User: The target is a PIG-L family deacetylase from Bacteria, with this sequence: MSSALRLLGIFAHPDDESLVCGGTFARYADQGVETSLIIATRGERGWFNDWHDYPGEKVLGSLREKEVRKACQELGISRLDFLDYIDGDVDLANEHEIIAKLVYLLRQIRPHVVLTFGPDGLYGHPDHIAISQFTTSAILCAADQQYPSAPDLAPHRVSKLYYRFASKAWFTRHMPVFGELVMQIDGQERRAQSWTDWILTTSVDASEYWSQAWRAVLCHKTQFQYPTRLDSLSEQDHRYLWGTQEYYRVFSLVNGGRKEEHDLFEGLSLPASSSSYSVPHKRGEIASF
The starting minibinder, which is the first reference: MVRIDRNGSINQQLKNYMAAILDMIIEIASGLEGGDELLERAVDVFYDALFSDADPEELLDMLEQIREIMEEVLELQEEQRRRS

A model of the two together, with the target as the first chain:
Amino acid sequence: MSSALRLLGIFAHPDDESLVCGGTFARYADQGVETSLIIATRGERGWFNDWHDYPGEKVLGSLREKEVRKACQELGISRLDFLDYIDGDVDLANEHEIIAKLVYLLRQIRPHVVLTFGPDGLYGHPDHIAISQFTTSAILCAADQQYPSAPDLAPHRVSKLYYRFASKAWFTRHMPVFGELVMQIDGQERRAQSWTDWILTTSVDASEYWSQAWRAVLCHKTQFQYPTRLDSLSEQDHRYLWGTQEYYRVFSLVNGGRKEEHDLFEGLSLPASSSSYSVPHKRGEIASF
Amino acid sequence: MVRIDRNGSINQQLKNYMAAILDMIIEIASGLEGGDELLERAVDVFYDALFSDADPEELLDMLEQIREIMEEVLELQEEQRRRS
């Protein structure tokens, strides 16, 4: 078993890792956390360019896989796995199949902390909602000794689960850059809705990692039309876009209480002599360092 | 799995979070000694959230209660796993 702390993101489409959690990944990778990513699809149907005809699912999937692998390099994500479902169809996946794939990966990666979408799917995309639900079920199954998996994989208990949510502050920072988040799904218009800060449990300061997050976003060239508002962003704009990422702590087996967290790994530590975590800040020695 | 109403108010969003966490409790509590009592507590909280005129601050407190019960369920599961 690795001696490092381990962070796993589980999302639906290439670019989710950068747009949703890029600053968080970059921060923890720099601090010596092993960071991994699971993506349900290769984004095969997400074509928004007006300068070229849609190249089809296979071609776009190949392009977007290349893009997200480059984004992982910028963010310091060391492991990427795909679930091989098709963009737009994750909510149609065979439940037993996708949970089995996730359990297999959870038992291989053995993450201490998992990040995913909340039940609202951030802005209501059916794939986001589906992967949130499947991830939650897979985490429970991965810890169950009676759940079948490959013979050599021991059960694994995830210590902490977080949902990413879209705060009003997040929308305020992102709308001038990416436009209004409106989707047509099954003939219905769906709009992203902001949350108040009432469900905020955890704020991760990643403002010093804005350039890594930005470079990761720029890897997703098929998803950004030219010219863009991105060319006019100041360093301060970038720090606000990527700087504070907000989460809901669904559960933790290693810490508790209602006091706001500032570190996803609060309550977790390596043995002090082997830790690569920077020393902060509290009265005594730091829990994880 | 819980179906999310995308046209809901903040109150409905909070209830959707409660339902998602309650679904986790339902999935594992029945297999645990003492798990049925924890499940009953969580169901009671969710039932009150559905049928009261609770404001968002009260709903957030109810959500926190369900989340805390979920943590108790997971801790109980780990404790009983170690004994087996």
Structures and shifts in binding alike are computed here; nothing was measured.
The first trial is E71Y, on the binder's helix 3. The starting design has no reliable predicted placement on the target, so what Glu71 touches is unknown. Would the substitution tighten or loosen the grip on the target?

Expert: Loosen it, by prediction, so the reference stays as it was. Tyr71 has no dependable placement either, and without contacts to compare, the cause stays open.

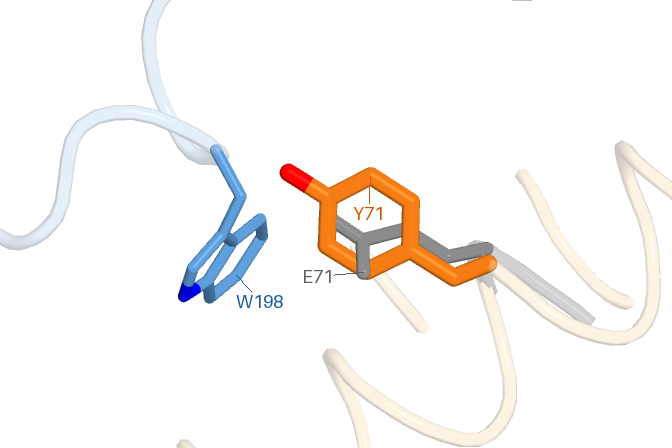
E71Y on the binder, with the old side chain in gray, the new one in orange and the target's Trp198 in blue. Dashes in these pictures mark polar contacts in a single prediction; only those that persist from model to model count as bonds in the text.

User: Next, three substitutions together on the same reference: R6W in a loop, Q13F on helix 1 and L60W on helix 3. The old contacts are again unknown. What does the set do to binding?

Expert: It is predicted to weaken binding, and the reference is kept. The model still finds no trustworthy pose. Three large aromatic side chains arrive at once, so none can be singled out for blame.

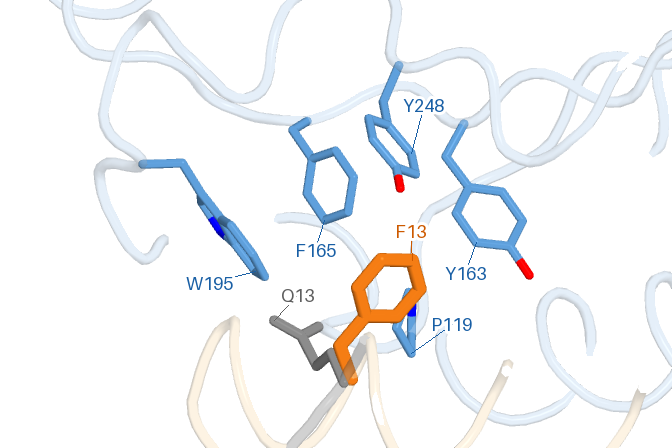
Q13F on the binder, near the target's Pro119, Tyr163, Phe165, Trp195 and Tyr248.

User: Now G8A and D53E, both in loops, with Y17F on helix 1. The reference still offers no contacts to go by. Could this trio weaken the interaction with the target?

Expert: Unlikely; it is predicted to strengthen it, and by a wide margin. The trio becomes the new reference. A confident pose appears, with the binder's Phe17 against the target's Pro119, Tyr163, Phe165 and Tyr248, while Ala8 and Glu53 make no steady contact. A ring without a hydroxyl may suit that largely aromatic site, though the trial doesn't separate Y17F from its partners.

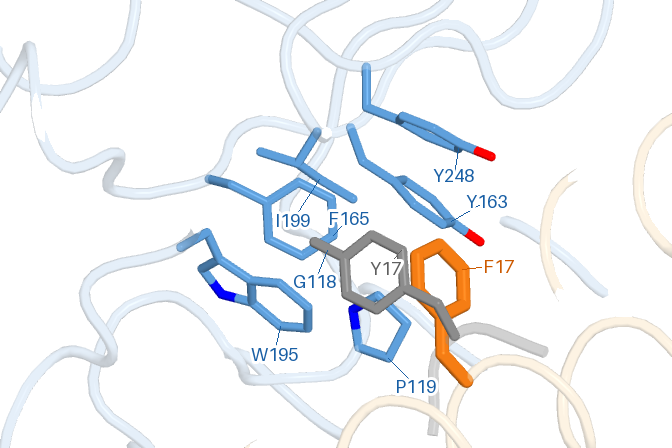
Y17F on the binder, with the target's Pro119, Tyr163, Phe165 and Tyr248 among the residues drawn.

User: From there, I10V and F17Y on helix 1 come with E71W on helix 3. In the reference, Ile10 rests on the target's Gln193 and Trp195, Phe17 has the contacts just described, and Glu71 lies against Phe251 and hydrogen-bonds to the backbone of Ser252. How's binding affected?

Expert: Very negatively, according to the prediction, so the reference doesn't change. The confident placement disappears, and with it any reliable contacts for the new residues. Tryptophan can't replace the carboxylate of Glu71, which may be part of the loss, but the three changes aren't separated.

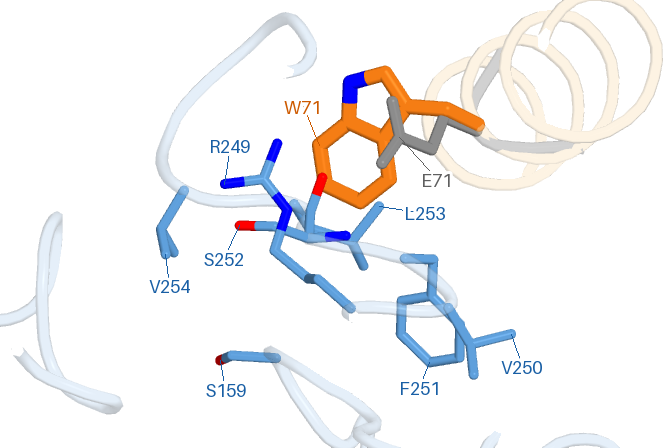
E71W on the binder, near the target's Arg249, Val250, Phe251, Ser252 and Leu253.

User: M24E is a single substitution on helix 1. Met24 sits against the target's Thr136 and Leu140. Does it improve binding, or is it a liability?

Expert: It's a liability, with a large predicted loss, and Met24 stays in the reference. The model no longer places the binder confidently. A likely reason is that a charged side chain is a poor match for a spot beside Leu140.

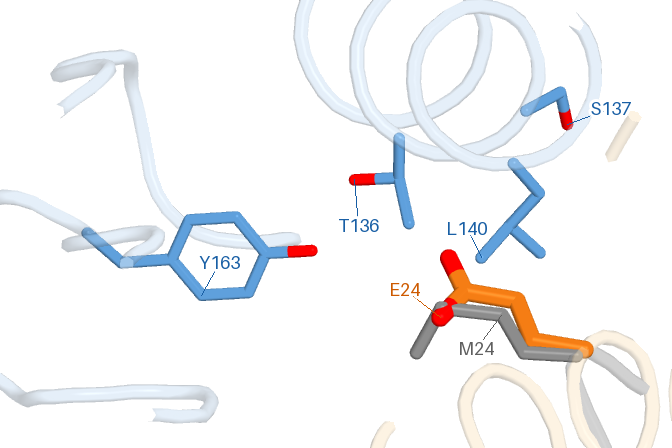
M24E on the binder, with the target's Thr136, Ser137, Leu140 and Tyr163.

User: I25L is next door on helix 1, and Ile25 has no steady contact with the target. Would this one tighten or loosen the grip?

Expert: Tighten it, the model suggests, by a clear but not dramatic amount. Leu25 joins the reference. It doesn't touch the target steadily either; the gains are at the binder's first residues, where Met1 meets the target's Ile99 and its backbone hydrogen-bonds to Ser137, and Val2 reaches Glu95. The contacts don't show how position 25 brings that about.

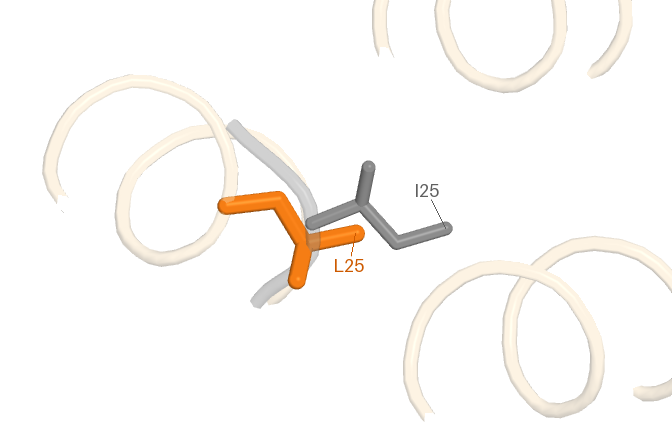
I25L on the binder, with no target residue close enough to be drawn.

User: Then I10V on helix 1 with E75D on helix 3. Ile10 now rests on the target's Asp120 and Trp195, and Glu75 only grazes Ser252 and Leu253. What does the pair do to binding?

Expert: It is expected to weaken binding severely, so the reference keeps Ile10 and Glu75. The confident pose is gone. Valine is smaller than isoleucine and may fill the space by Trp195 less well, but this trial alone can't say which substitution does the harm.

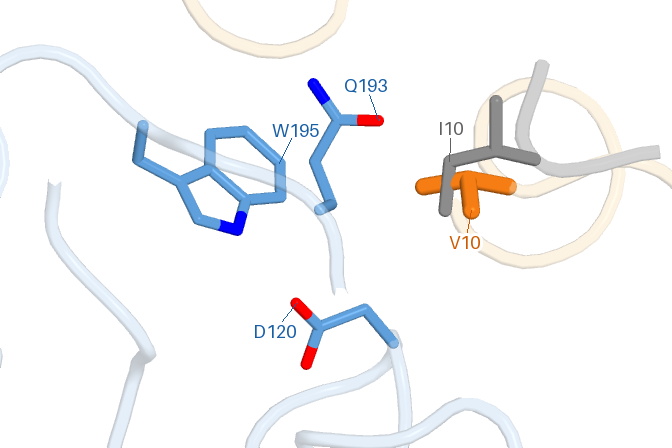
I10V on the binder, with the target's Asp120, Gln193 and Trp195.

User: E75D comes up again, now with L14F on helix 1 and Q80N on helix 3. Leu14 touches the target's Pro119, Glu75 is as before, and Gln80 has no steady contact. Could these weaken the interaction?

Expert: Unlikely; they are predicted to strengthen it, plainly though not hugely, and all three enter the reference. The binder's Phe14 keeps Pro119 and adds Phe165 and Trp195, Asp75 forms a salt bridge with the target's Arg157, and Asn80 stays clear of the target. The larger aromatic surface and the paired charges are both plausible contributors, but they aren't tested apart.

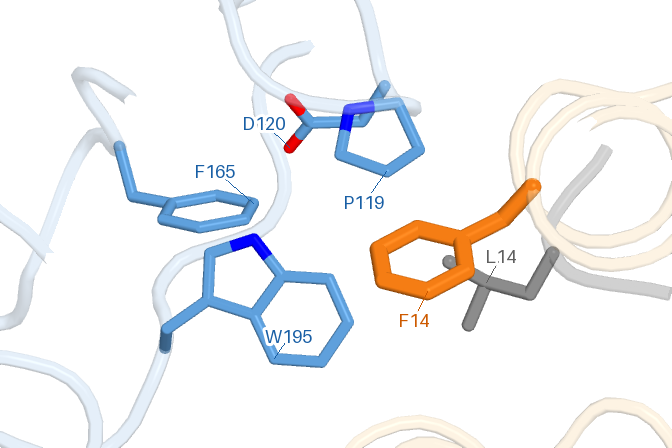
L14F on the binder, with the target's Pro119, Asp120, Phe165 and Trp195.

User: Another set: Q13L and I21Q on helix 1, L60F on helix 3. Gln13 lies on the target's Ile129, Ile21 on Thr136, and Leu60 on Trp195, Trp198 and Ile199. How's binding affected?

Expert: It isn't, really, as far as the model can tell, and the reference stands. Leu13 and Gln21 keep the old contacts, and Phe60 adds the target's Phe165 to its three. Elsewhere a few contacts come and a few go, which may be why the total hardly moves.

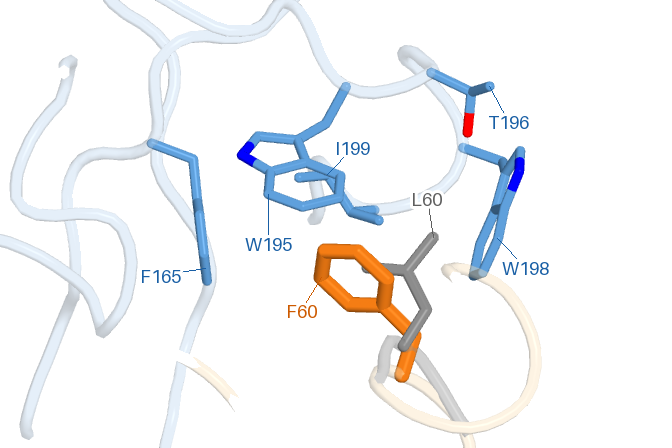
L60F on the binder, with the target's Phe165, Trp195, Thr196, Trp198 and Ile199.

User: F17E is tried alone. Phe17 now packs against the target's Pro119, Ser132, Gln133 and Tyr163. Does the substitution improve binding, or is it a liability?

Expert: A liability, and a large one by prediction; Phe17 remains. The binder's Glu17 still meets Pro119 and Gln133 and gains hydrogen bonds to Ser132, Thr136 and Tyr163, yet these don't rescue it. A negative charge is probably unwelcome among these uncharged neighbors.

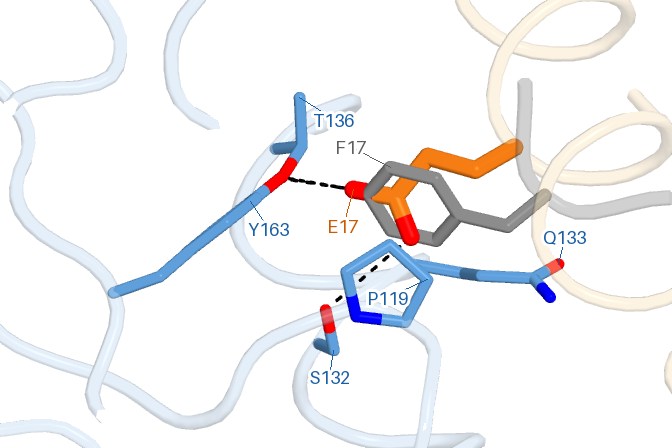
F17E on the binder, with the target's Pro119, Ser132, Gln133, Thr136 and Tyr163.

User: I4L in the N-terminal loop is paired with M18Q on helix 1. Ile4 touches the target's Asp91, Ala130, Gln133 and Phe134; Met18 has no steady contact. Would the pair tighten or loosen the grip?

Expert: Tighten it, by a plain predicted margin, so Leu4 and Gln18 go into the reference. Leu4 touches the same four residues, and Gln18 still touches none. Nearby, the binder's Met1 gains Glu95, while Val2 loses Glu95 and Phe134, and Arg3 loses a backbone hydrogen bond to Gln133. That tally doesn't explain the gain.

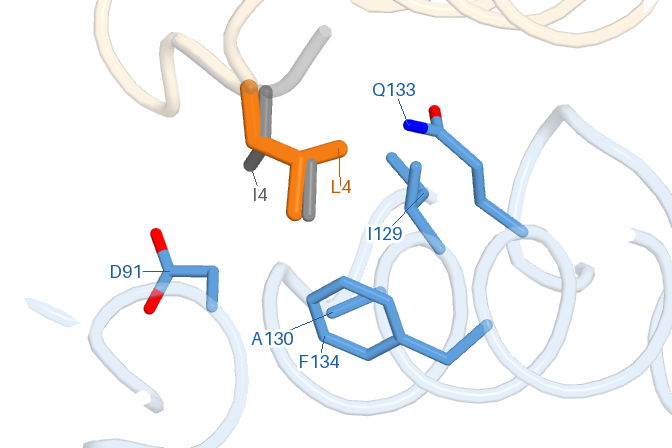
I4L on the binder, with the target's Asp91, Ile129, Ala130, Gln133 and Phe134.

User: I10V and M24E now come together on helix 1. Ile10 sits on the target's Asp120 and Gly124, Met24 on Ser137 and Leu140. What do they do to binding?

Expert: They are predicted to weaken it greatly, and the reference is unchanged. The pose shifts, and neither Val10 nor Glu24 holds a steady contact. On helix 3, the binder's Leu60 loses Trp195 and Glu64 loses Trp198. The charge at 24 probably contributes, since M24E alone was also predicted to be harmful.

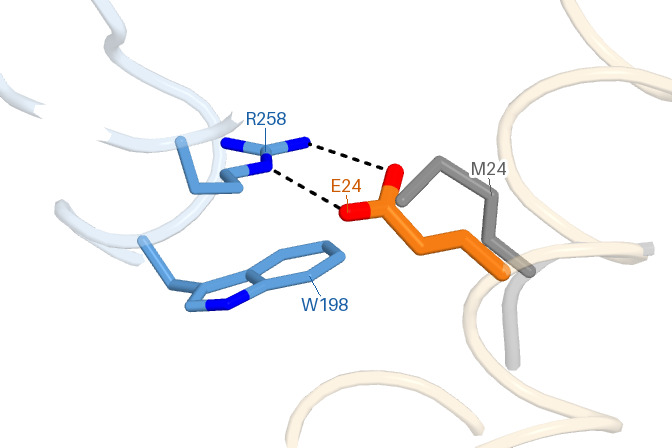
M24E on the binder, with the target's Trp198 and Arg258.

User: The same two return with L39F on helix 2, where Leu39 has no steady contact. Ile10 and Met24 touch what they did before. Could this weaken the interaction with the target?

Expert: Yes, it likely weakens it, and badly; the reference holds. The binder adopts a different pose, with Val10 against the target's Glu95, Gln133 and Phe134, and Glu24 beside Trp198 in a salt bridge with Arg258. Phe39 touches nothing steadily. The new salt bridge evidently doesn't make up for the original arrangement.

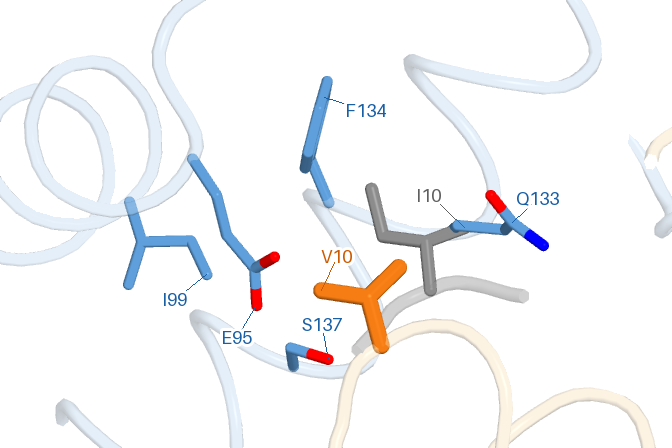
I10V on the binder, with the target's Glu95, Ile99, Gln133, Phe134 and Ser137.

User: M24E with M70I on helix 3, then. Met24 is on the target's Ser137 and Leu140, and Met70 on Leu140, Val250 and Phe251. How's binding affected?

Expert: Negatively, with another large predicted drop, so both methionines stay. The pose shifts again: Glu24 pairs with the target's Arg258 and meets Trp198, while Ile70 ends up by Trp195 and Trp198. Glutamate's charge is again a likely factor; the effect of M70I can't be isolated.

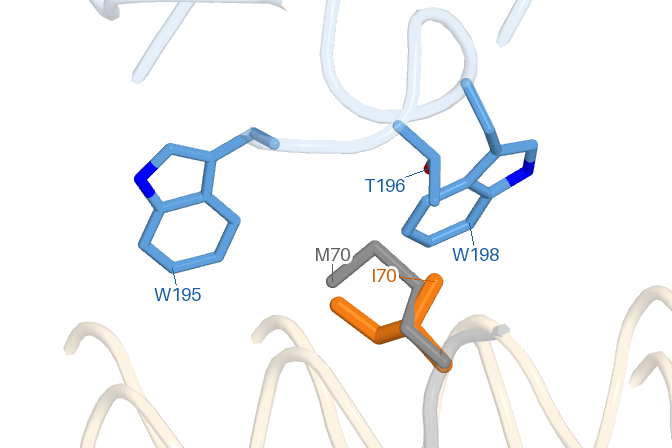
M70I on the binder, with the target's Trp195, Thr196 and Trp198.

User: L4M in the loop, F17K on helix 1 and L74F on helix 3 come next. Leu4 and Phe17 keep the contacts already given. Leu74 packs against the target's Leu140, Phe251 and Leu253, and its backbone hydrogen-bonds to Arg157. Does the set improve binding, or is it a liability?

Expert: Neither; it's predicted to be neutral, and the reference is retained. Met4 loses steady contact, and Lys17 keeps only Gln133 while adding Ile129. Phe74 holds its three side-chain neighbors and adds Ala143, but the backbone hydrogen bond goes. Phe74's extra bulk may offset losses elsewhere, though the mixture can't prove it.

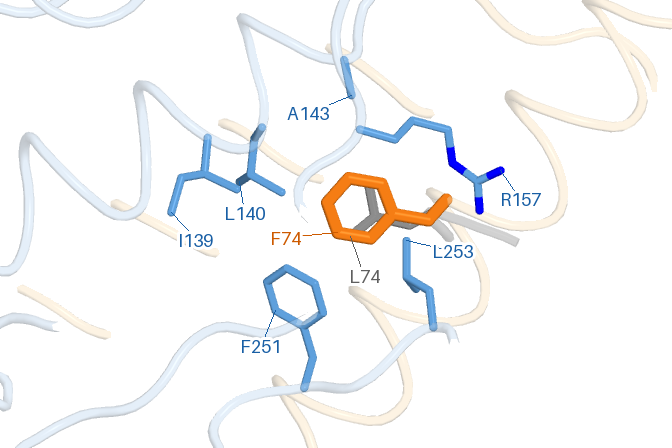
L74F on the binder, with the target's Leu140, Ala143, Arg157, Phe251 and Leu253 among the residues drawn.

User: M24E is now joined by P56E and D75E, both on helix 3. Met24 is on the target's Ser137 and Leu140, Pro56 on Trp195, and Asp75 in its salt bridge with Arg157. Would these tighten or loosen the grip?

Expert: Loosen it, very markedly in the prediction, and the reference is kept. Glu56 keeps Trp195, adds Thr196 and hydrogen-bonds to that residue's backbone. Glu24 and Glu75 have only marginal contact, and the salt bridge to Arg157 is lost. That loss and the charge at 24 may both count.

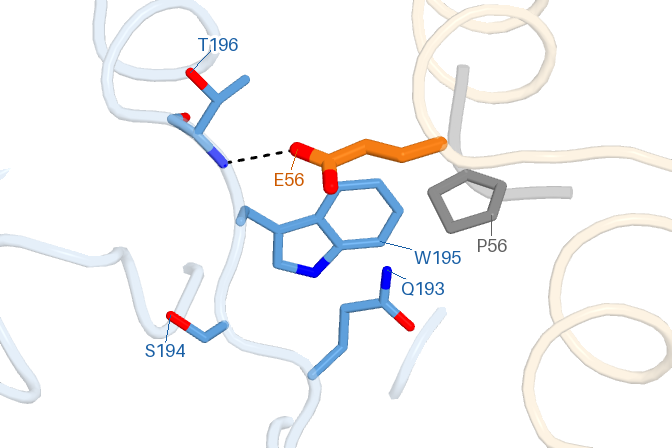
P56E on the binder, with the target's Gln193, Ser194, Trp195 and Thr196.

User: Last, M24E alone on the current reference, with Met24 still against the target's Ser137 and Leu140. What does it do to binding?

Expert: It is predicted to weaken binding heavily, so Met24 stays. Glu24 remains near Ser137, Leu140 and Cys141 but only brushes them, and the binder's Ile10 and Arg67 lose contacts too. A charge beside Leu140 likely costs more than it returns.

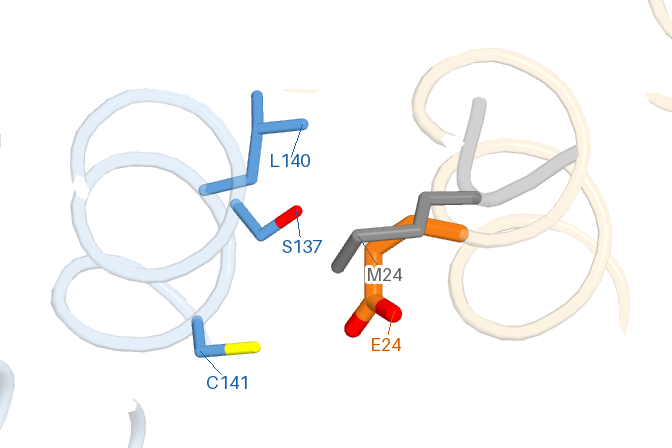
M24E on the binder, with the target's Ser137, Leu140 and Cys141.

User: Which design is the overall best?

Expert: The one that took in I4L and M18Q, on top of G8A, Y17F, D53E, I25L, L14F, E75D and Q80N. It is predicted to bind far better than the start, with a confident interface: MVRLDRNASINQQFKNFQAAILDMLIEIASGLEGGDELLERAVDVFYDALFSEADPEELLDMLEQIREIMEEVLDLQEENRRRS

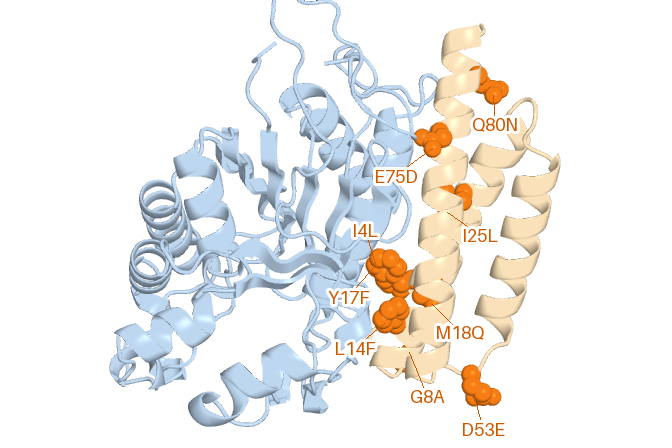
The whole final complex, with the target in pale blue, the binder in pale orange and the side chains that differ from the start as orange spheres.

User: So what does this target want from a binder?

Expert: The predictions favor two helices, 1 and 3, sharing the work, with help from the N-terminal loop.

On helix 1, position 24 gives the clearest lesson: keep an uncharged, nonpolar side chain such as methionine near the target's Leu140. Glutamate fails there alone and in every combination tried. Position 17 favors phenylalanine and disfavors glutamate, though lysine is tolerated in one mixed set, so an aromatic isn't proven essential. Phenylalanine at 14 suits Pro119, Phe165 and Trp195, with credit shared among its partners. Isoleucine at 10 looks worth keeping: every set containing valine there does much worse, but valine is never tested alone.

On helix 3, Leu60 meets Trp195, Trp198 and Ile199, and phenylalanine seems acceptable there. Met70 and Leu74 cover the nonpolar patch around Leu140 and Phe251. Acids belong where they have partners: Asp75 with Arg157, Glu64 with Arg258, and Glu71 with the backbone of Ser252 and Gly257. Replacing Glu71 with tyrosine alone is predicted to hurt.

In the loop, Arg6 forms salt bridges with Asp91 and Asp186, which argues for keeping a positive charge, while Leu4 adds nonpolar contact nearby.

Above all, avoid putting an acid against the nonpolar surface, even when it can find a new hydrogen bond or salt bridge.